Tuning an antibody against a META domain protein

The target is a META domain-containing protein from Paracoccaceae: MRRALLALPLALLACVQTPELRPYPWKLVSIGGKPFAATATFALDESGKRVSGQAPCNTWSGRIVTTPSPEWAIRDVVSTEMACPDLAAEQEFYAGLARATHMAVGIGYLRLTDTKGFTMEFVPLAP

The starting binder is an antibody Fv with a heavy and a light chain: VH: QVQLQHSGGGLEQPGGSLRISCAASGFTSDYDAFSWVRQAPGKGLQWVSTINFYEDSIHYADSVRGRFTVSRDTSKNMVYLQMNSLRVEDTALYYCVKHQGFRDFWGQGTLVTVSS VL: DIQMTQSPATLSVSPGETVTLSCRASQSIGSELAWYRHKAGQAPMILVSGASNRASGAPARFSGSGYGTEFTLTITSLQSEDFAVYYCLQKGEYYLTFGQGTKVEVK

The two are predicted to dock like this:
Amino acid sequence: MRRALLALPLALLACVQTPELRPYPWKLVSIGGKPFAATATFALDESGKRVSGQAPCNTWSGRIVTTPSPEWAIRDVVSTEMACPDLAAEQEFYAGLARATHMAVGIGYLRLTDTKGFTMEFVPLAP
Amino acid sequence: QVQLQHSGGGLEQPGGSLRISCAASGFTSDYDAFSWVRQAPGKGLQWVSTINFYEDSIHYADSVRGRFTVSRDTSKNMVYLQMNSLRVEDTALYYCVKHQGFRDFWGQGTLVTVSS
Amino acid sequence: DIQMTQSPATLSVSPGETVTLSCRASQSIGSELAWYRHKAGQAPMILVSGASNRASGAPARFSGSGYGTEFTLTITSLQSEDFAVYYCLQKGEYYLTFGQGTKVEVK
């Protein structure tokens, strides 16, 4: 009769979540297990529903999609339309965002994954 | 190559205090964090505490909360663990661990012994 | 709190054998699992991060797999330095959680 109540209360209290995606920027450091040499960043906006940042050639933004649970993905990416020498890296970055469906935050890092071996790995930028 | 040098450690009595420290050298980054991990004699590894670069995320295992304080001096690449109200069960080899993105670097540890 | 349970507790094997170690989380941790080898008298050495990403410097004979609550480490062709204690480790946002360890010893 009380089994469900005992499973939840302390875990929920211990999980007063600061936003897992903190408002300061994240910088991509690897994609597909390989170092990413160009600049790609994102930060959460105040709503908690969108992200924006710098891609290798362009500024960009996208919508956070969290349904169905436990998915977390960036979709509906829009960007400025500047060409630069790093367009191939930018295309790789956008393709990675489109592929990733899950997010995890650990001590000093963030990982996007498709749960099948693909990863994008980020670290926080200094203020 | 990141290297971690421990200092401090030694013998204390129950109820006493001790401060241990760890100095990082080599590559450092503003995205790092440090953890303390300990291993009591004959036991496995146990997490003790974590502090991030910005010192706005500081956490402790239940067994040490209120007694231990982790701190850092980022300009010197130092991390410290102040251990107060020591207990016999705090006897362990204490490792510092530097988290640099997805890489973890471990020191060789320093021994803390708490006995009468 | 998340609990990490390793099996077996002890594994007796001969050099050159292939072994698989298991780690179970009490709730989903996604891919946020690392494997460590710990030889007495030495610092723990990371072998795998992100459940399946072999760490820089780790020998190619180590491979990890799993997602969610079930994880494995496979060691092919055991070497003398592989007779040690192995830990799985959940890397949470705020803390680390270790399994109790699997001791791999010579038969």
């Amino acid at each position: 009769m009380r089994r469900a109540l005992l499973a939840l209360p302390l875990a929920l209290l211990a999980c007063v979540q600061t936003p897992e995606l903190r408002p300061y920027p994240w910088k991509l450091v690897s994609i597909g297990g390989k170092p990413f040499a160009a600049t790609a960043t994102f930060a959460l906006d105040e709503s908690g529903k969108r992200v924006s940042g710098q891609a290798p050639c362009n500024t960009w933004s996208g919508r956070i999609v969290t349904t169905p649970s436990p998915e977390w993905a960036i979709r509906d990416v829009v960007s400025t339309e500047m060409a630069c020498p790093d367009l191939a890296a930018e295309q790789e970055f956008y393709a990675g965002l489109a592929r990733a469906t899950h997010m995890a935050v650990g001590i000093g890092y963030l990982r996007l994954t498709d749960t099948k071996g693909f990863t994008m790995e980020f670290v926080p930028l200094a203020p | 190559q990141v290297q971690l040098q421990h200092s401090g450690g030694g013998l204390e009595q129950p109820g006493g205090s001790l401060r241990i420290s760890c100095a990082a050298s080599g590559f450092t980054s503003d995205y790092d964090a440090f953890s303390w991990v300990r291993q009591a004699p004959g036991k496995g590894l146990q997490w003790v505490s974590t502090i991030n670069f910005y010192e706005d995320s500081i956490h402790y295992a239940d067994s040490v909360r209120g007694r231990f304080t982790v701190s850092r001096d980022t300009s010197k690449n130092m991390v410290y663990l102040q251990m107060n109200s020591l207990r016999v069960e705090d006897t362990a080899l204490y490792y510092c661990v530097k988290h640099q993105g997805f890489r973890d670097f471990w020191g060789q540890g320093t021994l803390v012994t708490v006995s009468s | 709190d998340i609990q990490m349970t390793q099996s077996p507790a002890t594994l007796s094997v001969s050099p050159g054998e292939t072994v698989t170690l298991s780690c179970r989380a009490s709730q989903s941790i996604g891919s946020e699992l690392a494997w460590y080898r710990h030889k007495a008298g030495q610092a723990p050495m990371i072998l795998v991060s992100g459940a399946s990403n072999r760490a820089s410097g780790a020998p190619a004979r180590f491979s990890g797999s799993g997602y969610g609550t079930e994880f494995t480490l496979t060691i092919t062709s055991l070497q003398s330095e592989d007779f040690a204690v192995y830990y799985c480790l959940q890397k949470g946002e705020y803390y680390l959680t270790f399994g109790q360890g699997t001791k791999v010893e010579v038969k």

All structures and binding outcomes here come from computer prediction, and none has been measured. Numbering runs sequentially along each chain, with no antibody scheme, and binder residues are marked heavy or light.

The site spans several strands of the target and the loops beside them. At the start, heavy Thr50, heavy His99 and light Leu96 gather around target Ile107. Heavy Phe102 and light Glu32 lie against the strands bearing target Tyr109 and Arg111, while heavy Asp30, Tyr31 and Tyr54 meet the target's tail, Pro124 to Pro127. The starting design is the first lead.

1. How would light Asn53Asp + Lys91Glu + Leu96Phe change the interaction with the target? It is predicted to weaken it. The variant cannot be placed reliably, so its contacts are unknown. Light Asn53 grazes target Arg111, Thr119 and Glu121, where an acid would meet both charges, and light Lys91 brushes target Tyr109. Phenylalanine may also crowd target Ile107, but any of these substitutions could be responsible.

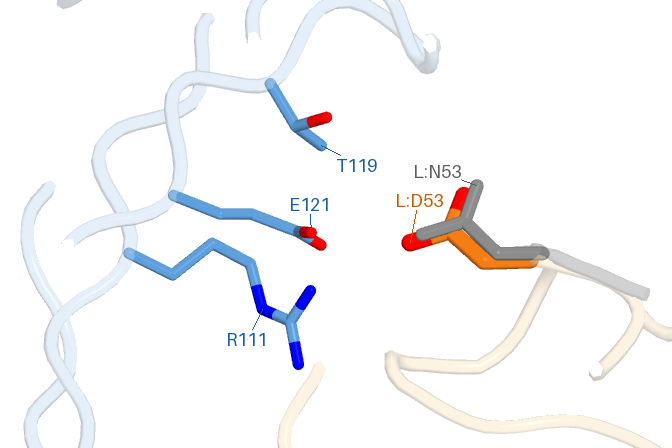
Light Asn53Asp, laid onto the earlier pose near target Arg111, Thr119 and Glu121, with the old side chain gray, the new one orange and target residues blue. These views use one predicted model apiece and draw its polar contacts as dashes; only those that persist from model to model count as bonds in the text.

2. Does heavy Ser35Gly + light Asn53Phe weaken or strengthen binding? It weakens predicted binding sharply, and no dependable pose emerges. Glycine removes a small side chain at the edge of target Ile107 and may loosen the heavy chain locally. Phenylalanine brings a large ring to the charged patch at target Arg111 and Glu121, which may suit it poorly.

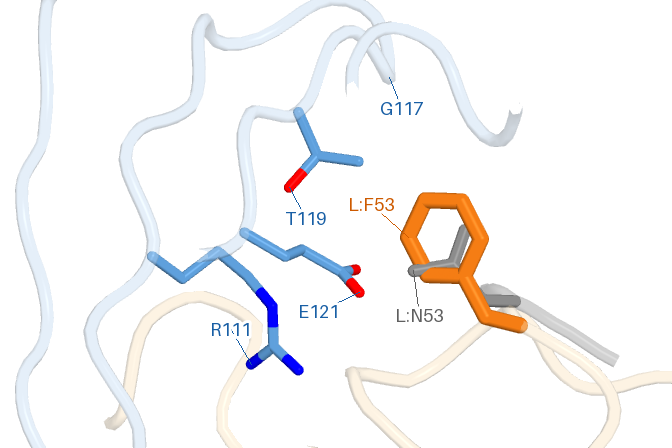
Light Asn53Phe beside target Arg111, Gly117, Thr119 and Glu121.

3. Does heavy Ser35Thr + heavy Tyr54Asp + light Ser31Thr favor or disfavor binding? In the model it does neither, and the lead stays. Heavy Thr35 skims target Ile107 as serine did, and light Thr31 makes no lasting contact. Heavy Asp54 gives up tyrosine's packing against target Tyr24 and Pro127, and heavy Asp56 loses its salt bridge to target Arg22. Other contacts may compensate: heavy Phe53 now rests on target Tyr24 and Pro124, and light Tyr67 trades target Thr115 for a hydrogen bond to target His102.

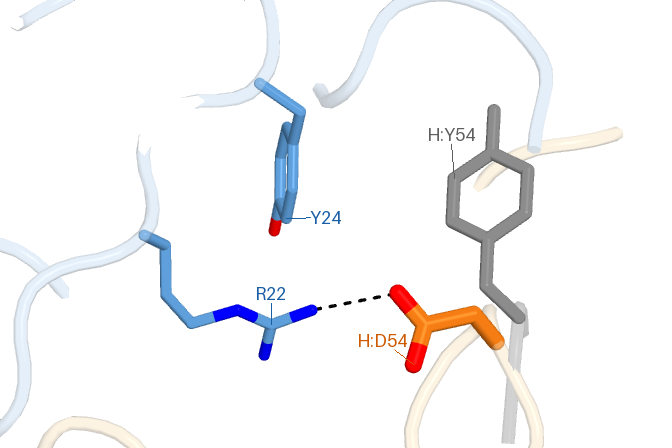
Heavy Tyr54Asp near target Arg22 and Tyr24, with the old binder laid onto the new pose.

4. Is heavy Tyr54Gln + light Glu32Lys + light Asn53Tyr better, worse or the same as the current lead? Much worse, by prediction, with no trustworthy placement. In the lead, light Glu32 forms a salt bridge with target Arg111 and a hydrogen bond with target Tyr109. Lysine would set like charges together, making it a natural suspect. Still, the variant also removes the ring at heavy 54 and adds one at light 53.

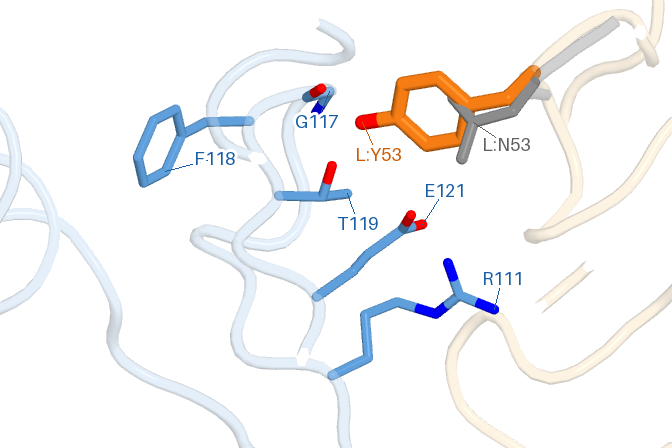
Light Asn53Tyr, laid onto the earlier pose near target Arg111, Phe118, Thr119 and Glu121.

5. What would heavy Tyr31Met + light Glu32Tyr do to the interaction? It is expected to weaken it greatly, and the model finds no convincing complex. Methionine replaces the ring that lies against target Pro124. Tyrosine at light 32 is bulkier than glutamate and has no charge to pair with target Arg111, so losing that salt bridge is again a plausible cause.

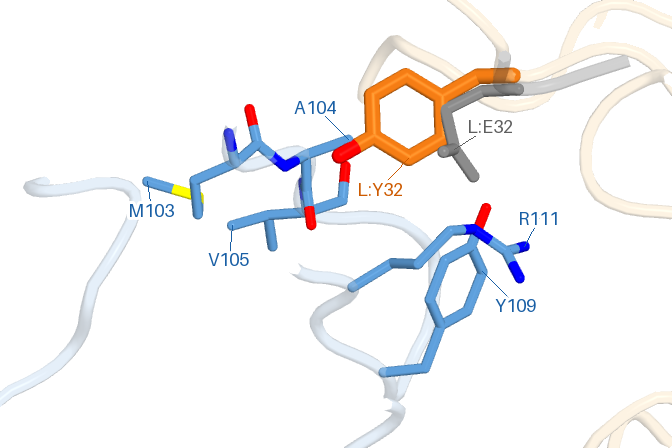
Light Glu32Tyr, laid onto the earlier pose near target Ala104, Tyr109 and Arg111.

6. Does heavy Tyr54His + light Gly50Glu + light Glu93Leu weaken or strengthen binding? It weakens it in the prediction, leaving the pose uncertain. Histidine offers a smaller ring to target Tyr24 and Pro127. In the lead, light Gly50 only grazes target Arg111, and light Glu93 only grazes target Gln17, Gly106 and Ile107. These contacts do not explain the loss.

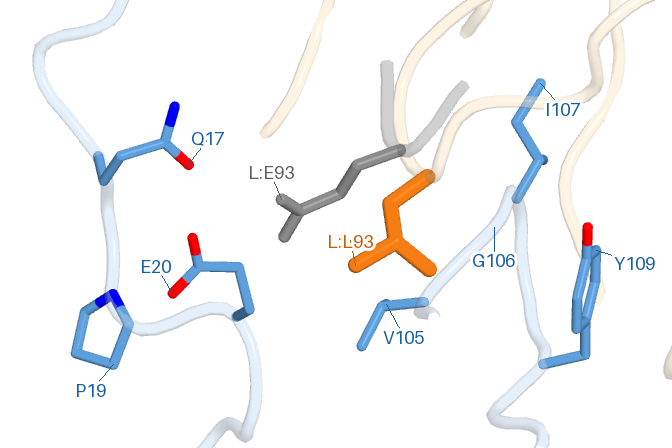
Light Glu93Leu, laid onto the earlier pose near target Gln17, Val105, Gly106 and Ile107.

7. Is heavy Phe102Ile + light Glu32Gln favorable or unfavorable for binding? It is computed to be strongly unfavorable, with no reliable pose. Heavy Phe102, in CDR-H3, lies against target Val29, Tyr109, Arg111 and Glu121. Isoleucine keeps the hydrophobicity but lacks the flat ring, while glutamine keeps the shape of light Glu32 but lacks its charge. Either feature, or both, may matter.

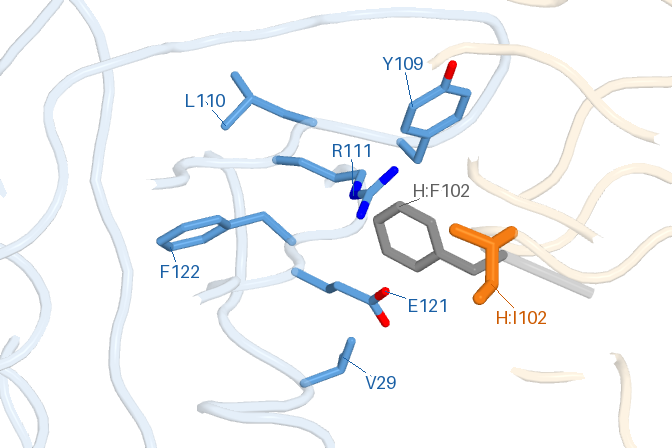
Heavy Phe102Ile among target Val29, Tyr109, Arg111 and Glu121.

8. Is light Gly30Leu + Asn53Ser better, worse or the same as the current lead? Better, the model predicts, and both substitutions carry forward in the new lead. Light Gly30, in CDR-L1, had no lasting contact, whereas leucine reaches target His102 and can cover its ring. Light Ser53 withdraws from target Arg111, Thr119 and Glu121. The gain could come from added packing, from clearing the charged patch, or from both.

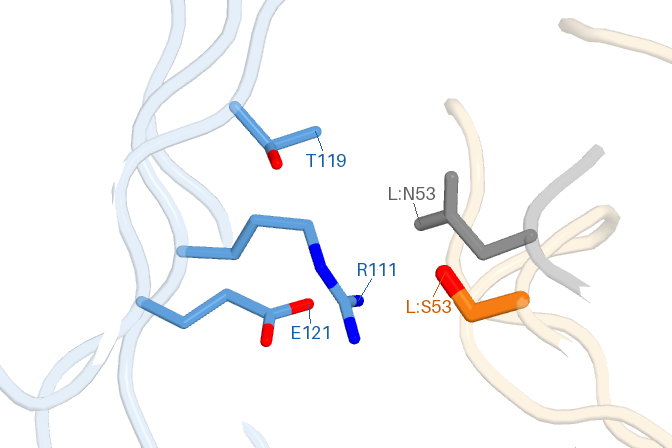
Light Asn53Ser near target Arg111, Thr119 and Glu121.

9. How would heavy Tyr31Asn + heavy Phe102Pro + light Tyr94Asp change the interaction? It would weaken predicted binding severely, and the binder has no clear placement. In the current lead, heavy Tyr31 runs along target Pro124 to Pro127 and hydrogen bonds to the backbone of target Leu125. Heavy Phe102 now also reaches target Phe122 and Val123. Proline would forfeit that broad surface and could reshape CDR-H3. Light Tyr94 only brushes target Arg22.

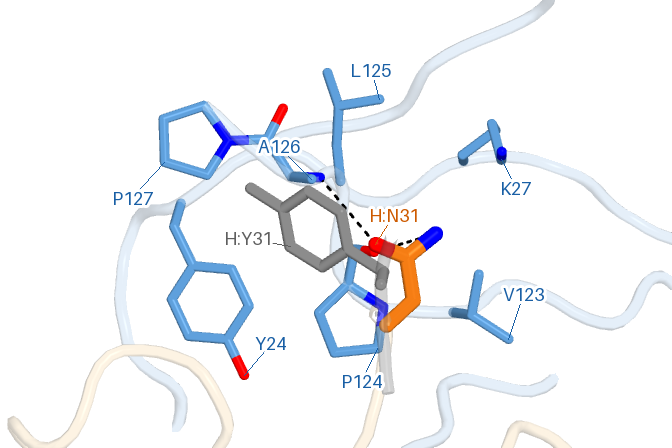
Heavy Tyr31Asn beside target Tyr24, Lys27 and Val123 to Pro127.

10. Does heavy Tyr31Asp + light Gly92Phe weaken or strengthen binding? It weakens modelled binding by a wide margin, with no credible pose. Aspartate ordinarily cannot donate a hydrogen bond to the backbone carbonyls of the target's tail. Light Gly92 sits near target Val105, Gly106 and Ile107, where a ring may not fit.

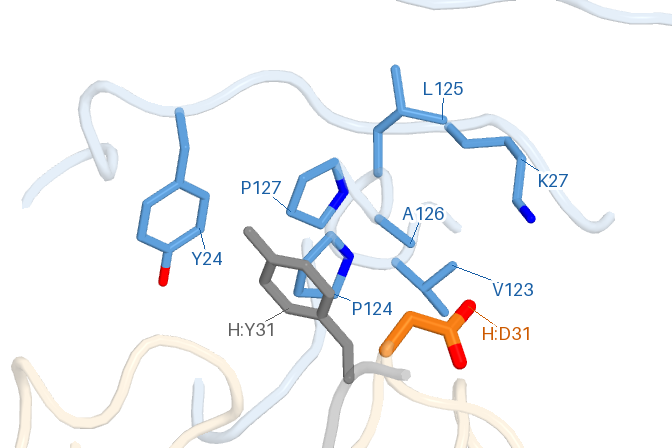
Heavy Tyr31Asp beside target Tyr24, Lys27 and Val123 to Pro127.

11. Does heavy Tyr31Asn + light Gly92Asp favor or disfavor binding? It is predicted to disfavor it, and the pose shifts. Heavy Asn31 still meets target Pro124 and Ala126 and hydrogen bonds to the Pro124 backbone. Light Asp92 grazes only target Val105, no longer Gly106 or Ile107. Heavy Phe53 and Tyr54 gain contacts on the tail, but heavy Phe102 leaves target Val123 and light Tyr67 leaves target Thr115. A side chain at light 92 may be nudging the binder aside.

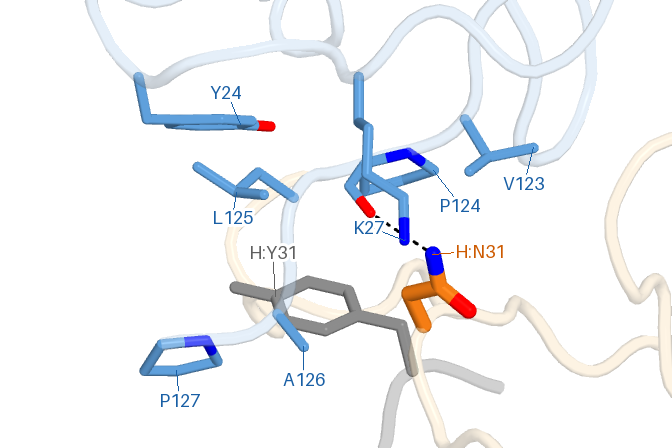
Heavy Tyr31Asn with target Pro124, Leu125, Ala126 and their neighbors.

12. Is heavy Ser35Val + His99Val better, worse or the same as the current lead? About the same in the prediction, so neither is kept. Heavy Val35 skims target Ile107 and heavy Val99 rests against it, much as their predecessors did. That suggests this nonpolar residue needs cover more than it needs histidine's chemistry. Heavy Phe53 takes over the contact with target Pro127 from heavy Tyr31.

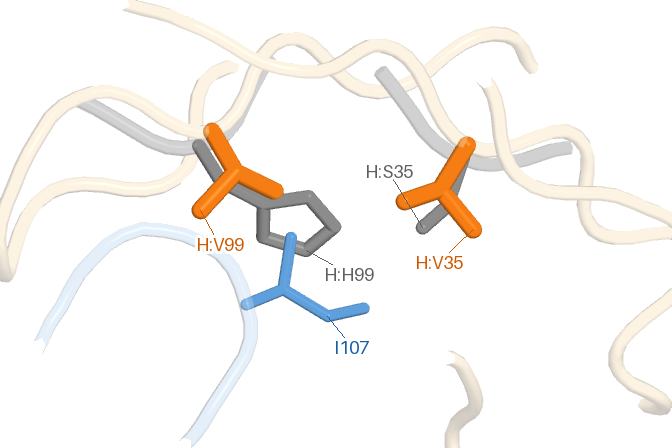
Heavy His99Val and Ser35Val around target Ile107.

13. What would heavy Glu55Asp + light Leu96Phe do to the interaction? It is expected to weaken it substantially, and the pose becomes unreliable. Heavy Glu55 has no persistent contact in this lead, whereas light Leu96 sits directly against target Ile107. Both variants with phenylalanine here fare poorly, which hints at a snug pocket, though neither tests it alone.

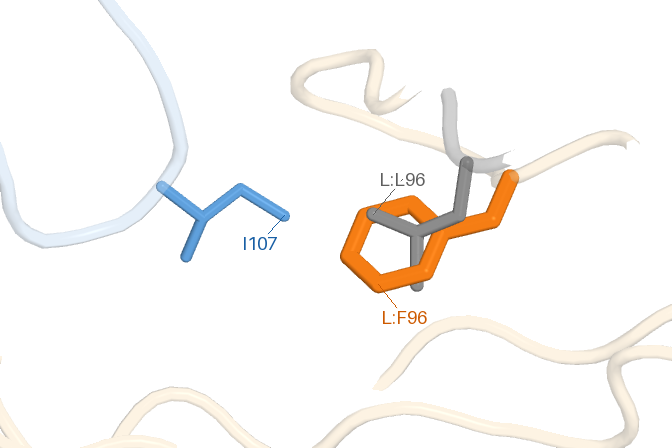
Light Leu96Phe beside target Ile107.

14. Does heavy Thr50Leu + heavy Phe102Lys + light Lys91Ile weaken or strengthen binding? It weakens computed binding markedly, with no well-defined complex. Lysine at heavy 102 swaps the ring for a positive charge near target Arg111. Leucine at heavy 50 may crowd target Ile107. Light Lys91 hydrogen bonds to target Tyr109 through its backbone, which a branched side chain could disturb indirectly.

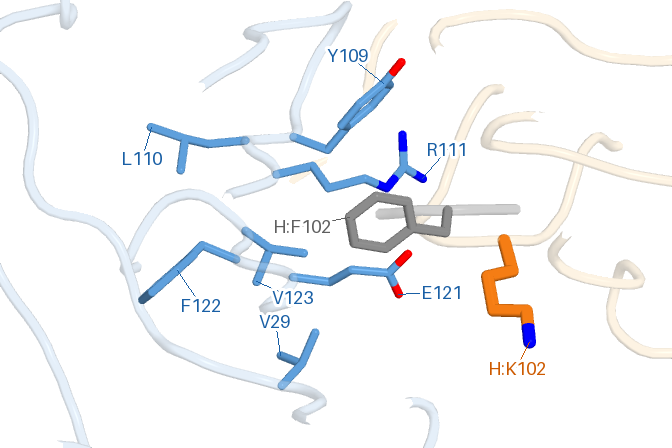
Heavy Phe102Lys, laid onto the earlier pose near target Tyr109, Arg111, Glu121 and Val123.

15. Is heavy Thr28Ile + Tyr31Asn + Asn52Leu favorable or unfavorable for binding? The prediction is favorable, and all three substitutions enter the new lead. Heavy Asn31 trades tyrosine's broad packing for hydrogen bonds to the backbone of target Pro124 and Ala126. Heavy Leu52 edges up to target Ile107, while heavy Ile28 stays out of contact. Heavy Tyr54 now lies against target Gly108 and Pro124 and hydrogen bonds to the Gly108 backbone. Tyr31Asn also appears in two weaker variants, so its value may depend on its partners.

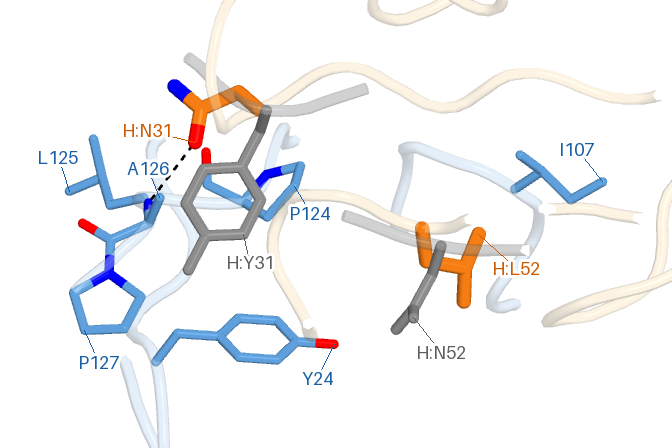
Heavy Tyr31Asn and Asn52Leu with target Tyr24, Ile107 and Pro124 to Pro127.

16. Is heavy Asp30Trp + Glu55Ser better, worse or the same as the current lead? Worse, according to the model. Heavy Asp30 merely grazed target Ala126, whereas tryptophan spreads over target Tyr24 and Pro124 to Pro127. However, heavy Asn31 loses its hydrogen bond to target Ala126, and heavy Ser55 drops the contact glutamate had gained with target Tyr24. The extra surface apparently does not repay those losses.

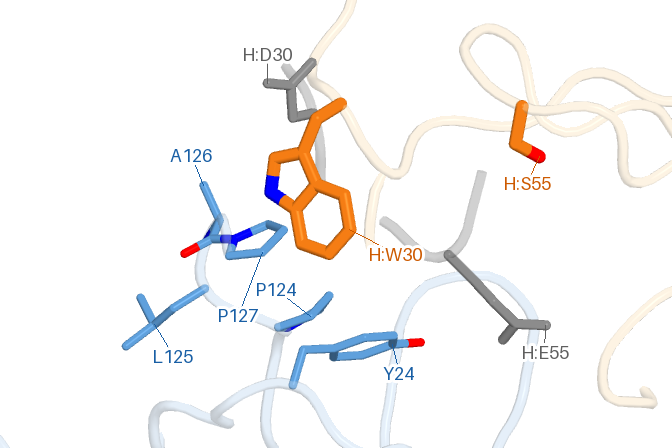
Heavy Asp30Trp and Glu55Ser with target Tyr24 and Pro124 to Pro127.

The best design overall is variant 15, carrying heavy Thr28Ile + Tyr31Asn + Asn52Leu and light Gly30Leu + Asn53Ser. It is predicted to bind far better than the start, although its modelled interface is only moderately confident.

Its sequence is: VH: QVQLQHSGGGLEQPGGSLRISCAASGFISDNDAFSWVRQAPGKGLQWVSTILFYEDSIHYADSVRGRFTVSRDTSKNMVYLQMNSLRVEDTALYYCVKHQGFRDFWGQGTLVTVSS VL: DIQMTQSPATLSVSPGETVTLSCRASQSILSELAWYRHKAGQAPMILVSGASSRASGAPARFSGSGYGTEFTLTITSLQSEDFAVYYCLQKGEYYLTFGQGTKVEVK

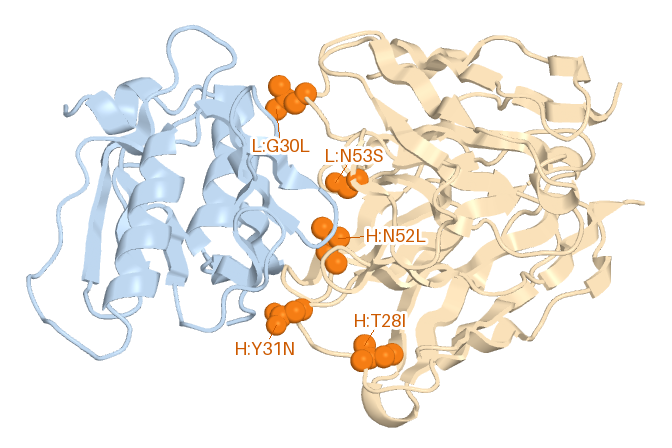
The whole final complex, with the target pale blue, the binder pale orange and side chains that differ from the start as orange spheres.

What does this target want? Every variant changes several residues, so these preferences are inferences. On the strands, the predictions favor an aromatic ring at heavy 102 and glutamate at light 32, both facing target Tyr109 and Arg111. Every variant replacing either has much weaker predicted binding. They also favor leucine at light 30, against target His102, together with a small serine at light 53.

Around target Ile107, the predictions favor a close fit from heavy Thr50, light Leu96 and histidine or valine at heavy 99. Light 92 seems best left as glycine, whose backbone hydrogen bonds to that of target Ile107 in the final design, beside light Lys91 resting on target Tyr109. At the tail, they favor backbone hydrogen bonds from heavy Asn31 when heavy Ile28 and Leu52 accompany it, with heavy Tyr54 and Glu55 against target Tyr24.

The predictions argue against removing or reversing the charge at light 32, losing the ring at heavy 102, and placing rings at light 53, 92 or 96. They also caution against adding bulk at the tail at the expense of existing hydrogen bonds.